Antibody variants against a TfoX N-terminal domain-containing protein

The target is a TfoX N-terminal domain-containing protein from Alphaproteobacteria: MSLSPDYQEFLAELFEPMGGVRFRKMFGGAGVFRQGLNFAVVADDTLYFKADETTFRDFDDEDCGPFVYSTDPYKAMTGYRLAPERLYDAPDDFTTWARKAFAVAMRADLKKPPAKRKFTG

The starting antibody Fv, numbered sequentially along each chain: VH: QVQLVQSGAEVKKPGASVKVSCKASGYDFNFKSIHWVRQAPGQGLEWMGYIMTFLGIAKYNEKFKGKATMTSDTSASTAYMELSSLRSDDTAVYYCARYDPWVGNAFAYWGQGTTVTVSS VL: DIVMTQSPSTLSASVGDRVTITCKASQSIFDALAWYQQKPGKAPKLLISDADTLESGVPSRFSGSGSGTEFTLTISSLQPDDFATYFCQQYENAEYTFGQGTKLEIK

Structure prediction before any mutation:
């Protein structure tokens, strides 16, 4: 799985208003990070935001399901949801959704014991 | 090699407007935001805003909303910044700069600067 | 806005000296900090990004360090070409801000 250069550049433009966003190649795609916390992933030129019980309804309302990386057997990353395609034409709304995904990442990190926290933020 | 070449110096009277251009070469202009930074005489650097070259949407530092209008023409690989209702305190050098977020850095490429002088 | 404060405002030094310039942020910017060099009549030149990553083509005598709110630029052995003004810049948020500059002058 790879991330095409044109899509990389497009995502960079969309994430720019958020500030402090970094991209890192990982697991055949890319992770999207801020303050050392992963809050989105990209696989096969498709963006997925980190989600939790406080944001799942937002994705459900847009028919945006989990990141499915195997269908036989079925395997999904239930903590990541498809970014609604409409956001690609709505930069202000894109930034709102990205900030909510970052807030999910922050909540997840703070729930870990200090010794197990992956990122200090 | 990446280059940003700006239009030449301008001398304007108060109340006029000016449009500064920034022509890019040596890379794919599409999807690379162009930022504008000003430097008043003897002063530091001040970020003004940027234009998203694919989406055609500009974002502004609040200080410059209503003063600056940032646009681009992808077919000409050129970004523009127009300053309206010029005042003497708009006298500055105006730089364009390219942002490359995939290396996590600020501004690696700058235009040579355009001096705008506003005097009566 | 995140205020970036540099010190000193002016620094006098001789060729061969080791110099250090500091930059303080009004709140944590993690490592989202760049250093620029600017010579009179010229555009700024990026030296360092992410607090400590040397830009391609920049001499190894330049180094950066720090995180959070306090950052330093060090030139290990000044060369004649290094007399210039230096700016830090934060990009932790979308309201980018620069330090006021440090002018490095020949003693």
């Amino acid at each position: 799985m790879s991330l095409s250069p044109d899509y990389q550049e497009f995502l960079a433009e969309l994430f720019e208003p958020m500030g402090g966003v970094r991209f890192r190649k990982m697991f055949g795609g890319a992770g999207v990070f801020r303050q050392g916390l992963n809050f989105a992933v990209v696989a096969d030129d498709t963006l997925y935001f980190k989600a939790d019980e406080t944001t799942f309804r937002d994705f459900d309302d847009e028919d945006c399901g989990p990141f499915v990386y195997s269908t036989d057997p079925y395997k999904a990353m239930t903590g990541y949801r498809l970014a609604p395609e409409r956001l690609y034409d709505a930069p202000d709304d894109f930034t709102t959704w990205a900030r909510k995904a970052f807030a999910v990442a922050m909540r997840a990190d703070l729930k870990k014991p200090p010794a197990k926290r992956k990122f200090t933020g | 090699q990446v280059q940003l070449v700006q239009s030449g110096a301008e001398v304007k009277k108060p109340g006029a407007s000016v449009k500064v251009s920034c022509k890019a070469s040596g890379y794919d202009f599409n999807f690379k935001s162009i930022h504008w930074v000003r430097q008043a005489p003897g002063q530091g650097l001040e970020w003004m805003g940027y234009i998203m070259t694919f989406l055609g949407i500009a974002k502004y530092n609040e200080k410059f909303k209503g003063k600056a209008t940032m646009t681009s023409d992808t077919s000409a690989s050129t970004a523009y910044m127009e300053l309206s209702s010029l005042r003497s305190d708009d006298t500055a050098v105006y730089y364009c700069a390219r942002y490359d977020p995939w290396v996590g850095n600020a501004f690696a490429y700058w235009g040579q600067g355009t001096t705008v002088t506003v005097s009566s | 806005d995140i205020v970036m404060t540099q010190s000193p405002s002016t620094l006098s030094a001789s060729v061969g000296d080791r110099v250090t310039i500091t930059c303080k942020a009004s709140q944590s910017i993690f490592d989202a900090l760049a250093w620029y060099q600017q010579k009179p009549g010229k555009a700024p030149k990026l030296l360092i990004s992410d607090a400590d990553t040397l830009e391609s083509g920049v001499p190894s005598r330049f180094s950066g360090s720090g995180s959070g709110t306090e950052f330093t630029l060090t030139i290990s052995s000044l060369q004649p070409d290094d007399f210039a003004t230096y700016f830090c810049q934060q990009y932790e948020n979308a309201e980018y801000t620069f330090g006021q500059g440090t002018k490095l002058e020949i003693k």

All structures and binding effects described here are computed predictions, not laboratory measurements.

1. Are heavy D28T and L55F replacements I'd regret ordering? Prediction: No, binding improves greatly, and this variant becomes the parent sequence. In CDR-H1, heavy Asp28 sits near the like-charged target Asp6, whereas Thr28 only grazes target Glu9. In CDR-H2, heavy Leu55 makes a backbone hydrogen bond to target Glu13, while Phe55 lies against target Phe10, Leu14 and Pro91. Less repulsion and better coverage of this hydrophobic patch may both help, but their effects are not separated.

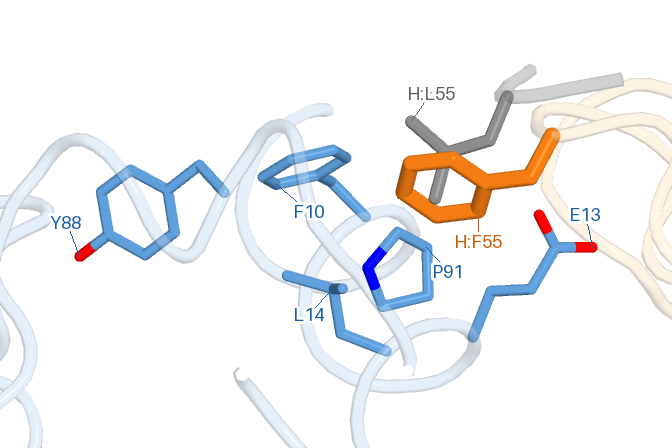
Heavy L55F, with the old side chain gray, the new one orange, and target residues including Phe10, Leu14 and Pro91 blue. Only one of the repeated predictions is pictured each time, with dashes for its possible hydrogen bonds; a bond that most other predictions lack is treated as absent in the text.

2. Would dropping heavy F54K from the panel mean missing a better binder? Prediction: No, binding declines, so the parent sequence stays. Like the phenylalanine, heavy Lys54 touches target Phe10 and bonds through its backbone to target Glu13. Heavy Asn105 loses a hydrogen bond to target Val21 while the light chain gains contacts, leaving no clear explanation.

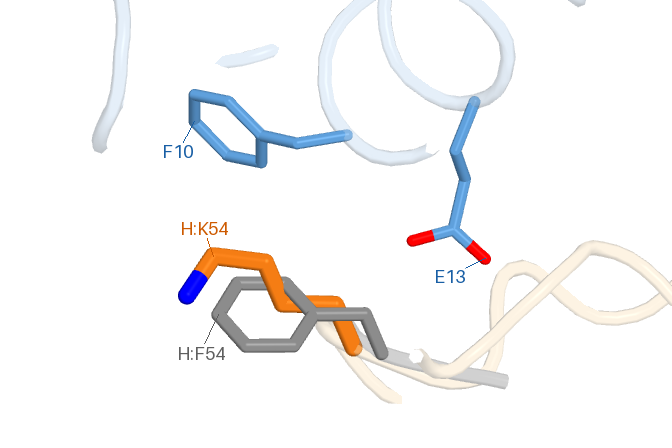
Heavy F54K beside target Phe10 and Glu13.

3. Are heavy S33Y, F55L and I57V likely to make the antibody stickier? Prediction: No, likely far less sticky, and none is kept. In the parent sequence, heavy Ser33 hydrogen-bonds to target Glu13 and Glu16, heavy Phe55 covers the hydrophobic patch, and heavy Ile57 brushes target Pro91. The variant cannot be placed reliably, so its contacts are unknown. Crowding by the tyrosine and loss of the phenylalanine ring are plausible causes.

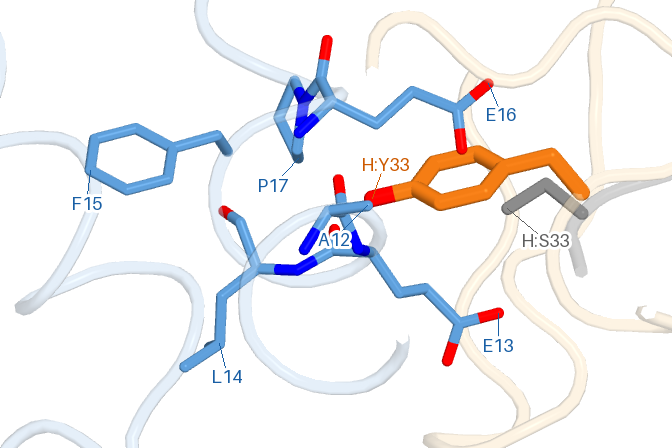
Heavy S33Y laid onto the parent sequence's pose, near target Glu13 and Glu16.

4. Would I regret ordering heavy Y50F and P101A with light D50E? Prediction: Probably; binding gets worse, and the parent sequence stands. Heavy residue 50 shifts from target Glu16 to Pro17. In CDR-H3, heavy Ala101 keeps the proline's contact with target Phe23 but loses target Ala12. Light Glu50 preserves the salt bridge to target Arg22 and adds packing there. The smaller residue at heavy 101 may be the cost, though it is not tested alone.

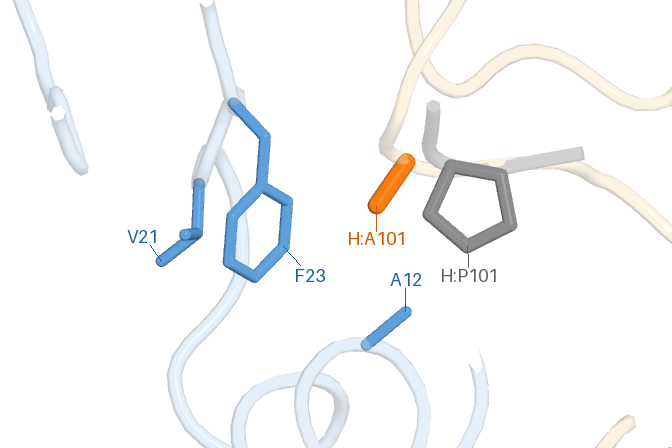
Heavy P101A with target Ala12, Val21 and Phe23.

5. If I skip heavy F54S, D100N and G104I, do I miss a better binder? Prediction: Yes, this variant binds better and becomes the parent sequence. Heavy Ser54 retains the contacts with target Phe10 and Glu13 and adds a hydrogen bond to that glutamate, a natural partner for a hydroxyl. In CDR-H3, neither old residue has a steady contact; heavy Asn100 now skims target Glu9, and heavy Ile104 shows no stable partner here. The new bond and one less negative charge near an acidic helix could both contribute.

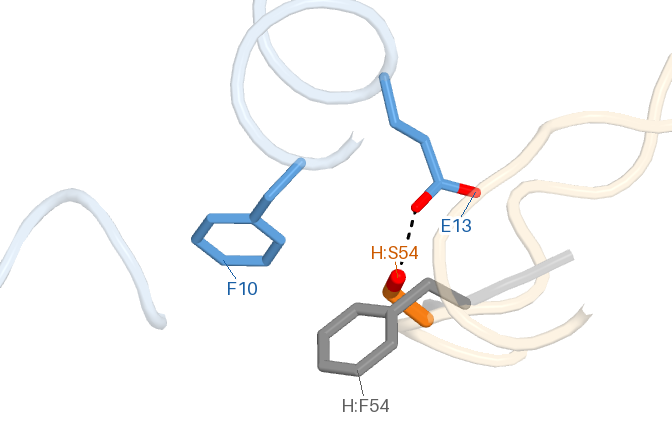
Heavy F54S beside target Phe10 and Glu13.

6. Should heavy S54H and W102L with light F30V tighten the grip on the target? Prediction: No, it is likely much weaker, so the variant is set aside. Heavy His54 loses the serine's hydrogen bonds to target Glu13. Heavy Trp102 nestles among target Leu3, Gln8, Phe23 and Ala30 and bonds to the Gln8 backbone, whereas Leu102 meets only target Pro5 and Gln8. Light Val30 gives up the phenylalanine's contacts with target Gln35 and Phe119. Losses at several sites probably add up.

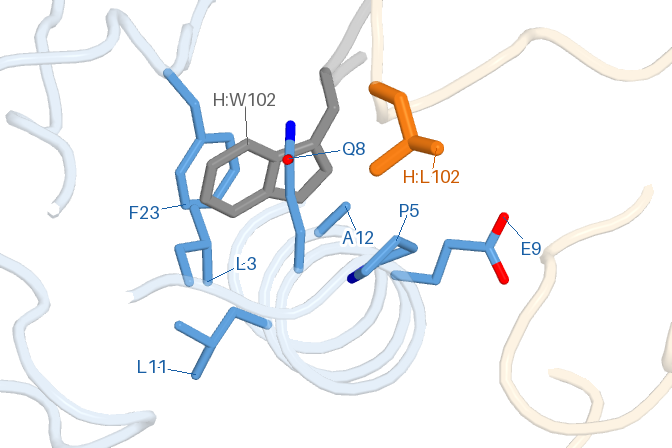
Heavy W102L among target Leu3, Pro5, Gln8 and Phe23.

7. Is heavy Y50F plus T53V an order I'd regret? Prediction: Not really; binding is about unchanged, and the parent sequence is retained. Heavy Phe50 still rests against target Glu16, and heavy Val53 keeps the backbone bond to target Glu13. Neighboring contacts rearrange, but neither removed hydroxyl appears essential.

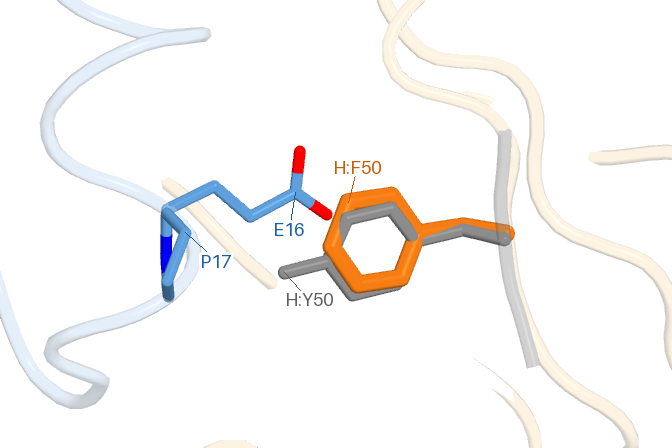
Heavy Y50F next to target Glu16 and Pro17.

8. Would leaving out heavy N30S with W102Y cost me a better binder? Prediction: No, it binds about the same and is not carried forward. Heavy Ser30 hydrogen-bonds to target Glu9, where the asparagine only grazes target Glu13. Heavy Tyr102 holds target Gln8 but lacks the tryptophan's reach to Leu3, Phe23 and Ala30, while heavy Ile104 picks up target Phe23. Another aromatic ring may suffice, or the new contacts may offset a loss.

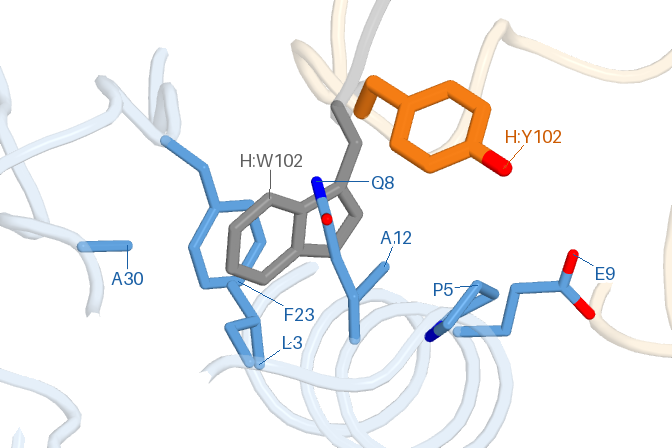
Heavy W102Y among target Leu3, Gln8, Phe23 and Ala30.

9. Is heavy N105G likely to make the binder stickier? Prediction: Yes, likely stickier, and it joins the parent sequence. Heavy Asn105 bonds to the backbone of target Val21, while Gly105 has no steady contact. Elsewhere, heavy Asn30, Lys32 and Pro101 gain interactions with target Asp6, Phe10 and Gln8, respectively, as heavy Phe31 and Ser33 lose some. The benefit seems indirect, perhaps because flexible glycine lets CDR-H3 settle differently.

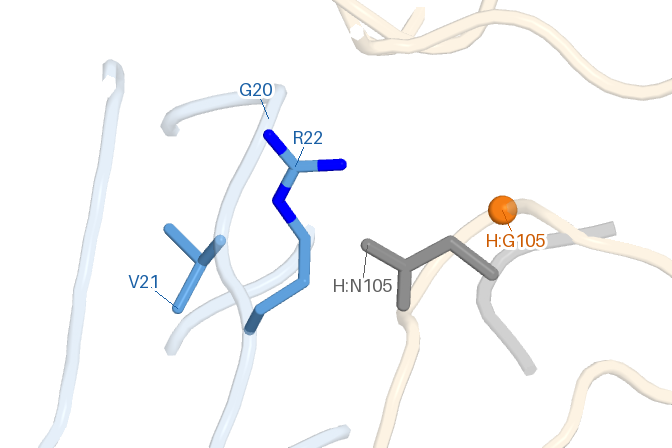
Heavy N105G near target Gly20, Val21 and Arg22.

10. Might I regret ordering heavy N30H and T53D with light Y91P? Prediction: Probably; binding weakens, so the parent sequence stays. Heavy His30 makes a backbone bond to target Glu9 but loses the asparagine's hold on target Asp6. Heavy Asp53 keeps the backbone bond to target Glu13 while bringing a like charge near it. Light Pro91 still bonds to target Gly20 but lacks the tyrosine's packing against target Arg22. Any of these could hurt.

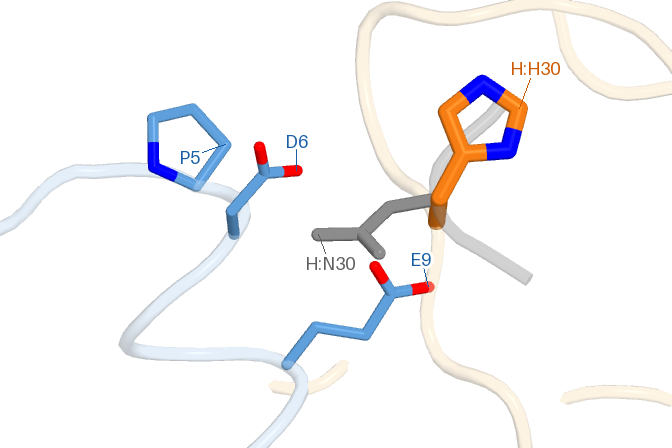
Heavy N30H with target Pro5, Asp6 and Glu9.

11. Would a panel without heavy Y50K miss a better binder? Prediction: No, it binds about the same, and the tyrosine stays. Heavy Lys50 keeps the packing against target Glu16 and adds a salt bridge, but heavy His35 loses its hydrogen bond to that same glutamate. One polar partner may simply substitute for another.

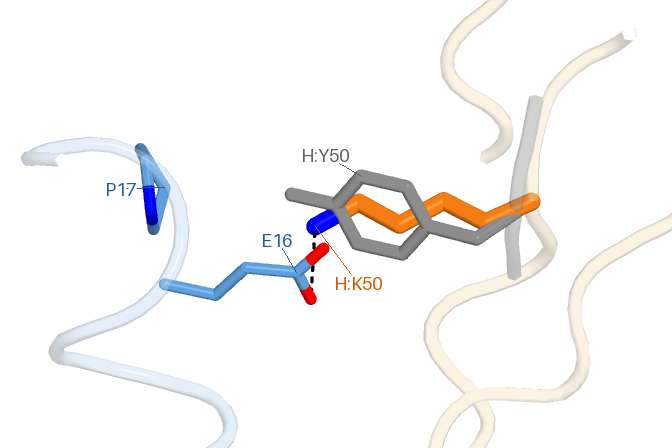
Heavy Y50K next to target Glu16 and Pro17.

12. Are heavy P101I and I104G likely to add stickiness? Prediction: No, the variant is likely less sticky and is not kept. Heavy Ile101 touches target Gln8, Glu9 and Ala12 but loses the proline's backbone bond to Gln8. In the current parent sequence, heavy Ile104 lies against target Ala12, Phe15, Glu16 and Val21; glycine keeps only the backbone bond to Val21. Uncovering this largely nonpolar surface is a plausible cause, though either replacement could be responsible.

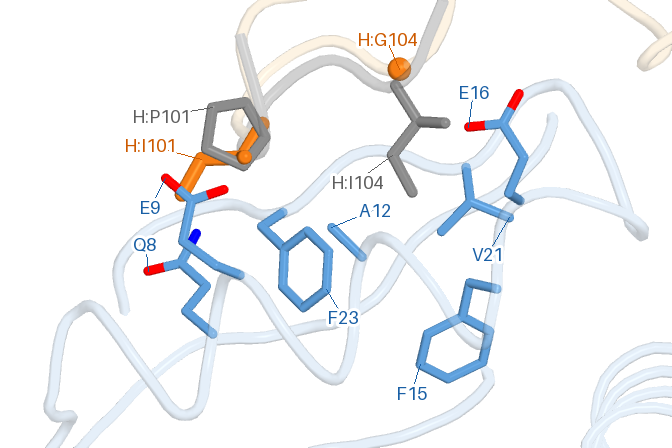
Heavy P101I and I104G with target Gln8, Ala12, Phe15 and Val21.

13. Is heavy R98N something I'd regret ordering? Prediction: Not really; binding is much the same, and the parent sequence stands. At the base of CDR-H3, heavy Arg98 forms a salt bridge with target Glu9, whereas Asn98 has no lasting contact. Heavy Ser33 also trades a hydrogen bond with target Glu13 for one with Glu16. The bridge appears dispensable in this setting.

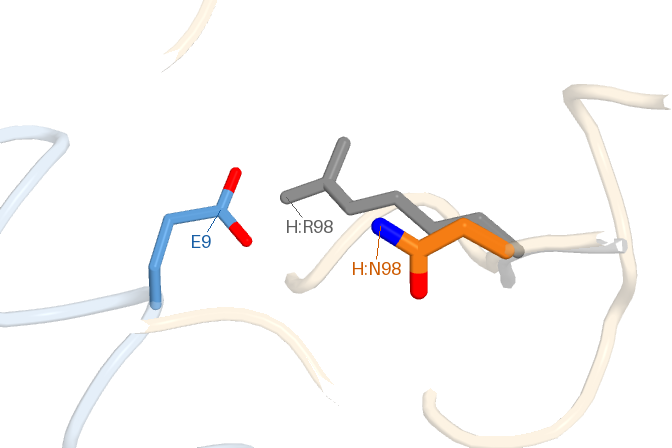
Heavy R98N beside target Glu9.

14. If I drop heavy K32I, am I passing up a better binder? Prediction: No, binding is similar, and the lysine remains. Heavy Ile32 keeps the contact with target Glu9 but loses target Phe10 and the salt bridge to Asp6. Heavy Thr28 and Phe31 gain contacts with target Asp6, and Phe31 bonds to the target Phe10 backbone, suggesting that CDR-H1 can compensate.

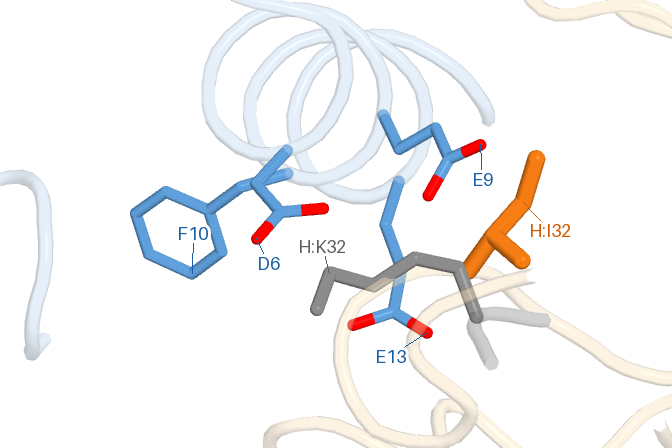
Heavy K32I among target Asp6, Glu9, Phe10 and Glu13.

15. Would heavy I57T and V103T with light E92D make the antibody stickier? Prediction: No, binding is likely unchanged, and the variant is not adopted. Heavy residue 57 has no steady contact in either form, and heavy Thr103 meets target Arg22 as the similarly shaped valine does. Light Asp92 keeps the bonds to target Gly20 and Gln35 but lacks the longer glutamate's salt bridge to target Arg34, apparently at little cost.

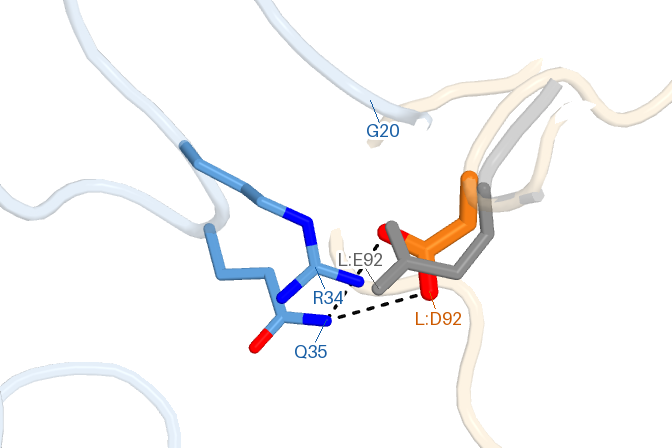
Light E92D with target Gly20, Arg34 and Gln35.

The best design overall is variant 9, predicted to bind far better than the start. It carries heavy D28T, F54S, L55F, D100N, G104I and N105G: VH: QVQLVQSGAEVKKPGASVKVSCKASGYTFNFKSIHWVRQAPGQGLEWMGYIMTSFGIAKYNEKFKGKATMTSDTSASTAYMELSSLRSDDTAVYYCARYNPWVIGAFAYWGQGTTVTVSS VL: DIVMTQSPSTLSASVGDRVTITCKASQSIFDALAWYQQKPGKAPKLLISDADTLESGVPSRFSGSGSGTEFTLTISSLQPDDFATYFCQQYENAEYTFGQGTKLEIK

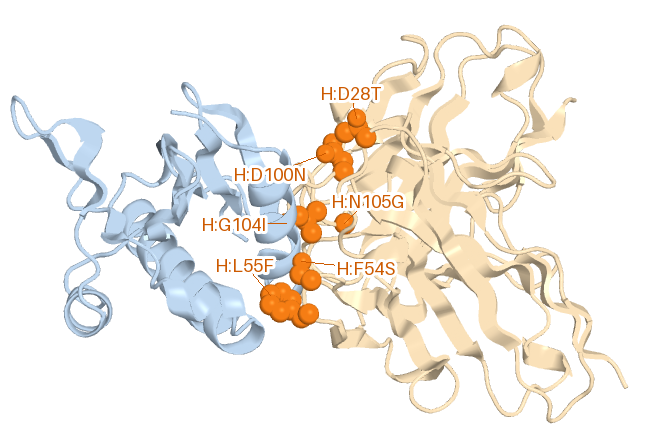
The final complex, with the target pale blue, the antibody pale orange, and side chains that differ from the start as orange spheres.

What does this target want from a binder? Along its acidic helix, the predictions favor hydrogen-bonding partners: serines at heavy 33 and 54 for target Glu13, and heavy His35, heavy Tyr99 and light Tyr96 for target Glu16. Nonpolar surfaces suit heavy Phe55 over target Phe10, Leu14 and Pro91, an aromatic ring at heavy 102 beside target Gln8, and heavy Ile104 against target Phe15 and Val21. CDR-H3 fares best with heavy Pro101 and Gly105, the glycine being the only improvement isolated by a single replacement. The light chain supplies Asp31 and Asp50 for target Arg22, plus aromatic packing from its Phe30 and Tyr91.

The predictions disfavor lysine at heavy 54. Less certainly, because the replacements come in groups, they argue against acidic residues at heavy 28, 53 and 100, bulk at heavy 33, and trimming the large packing side chains. Adding or removing an individual salt bridge makes little predicted difference in the variants tried.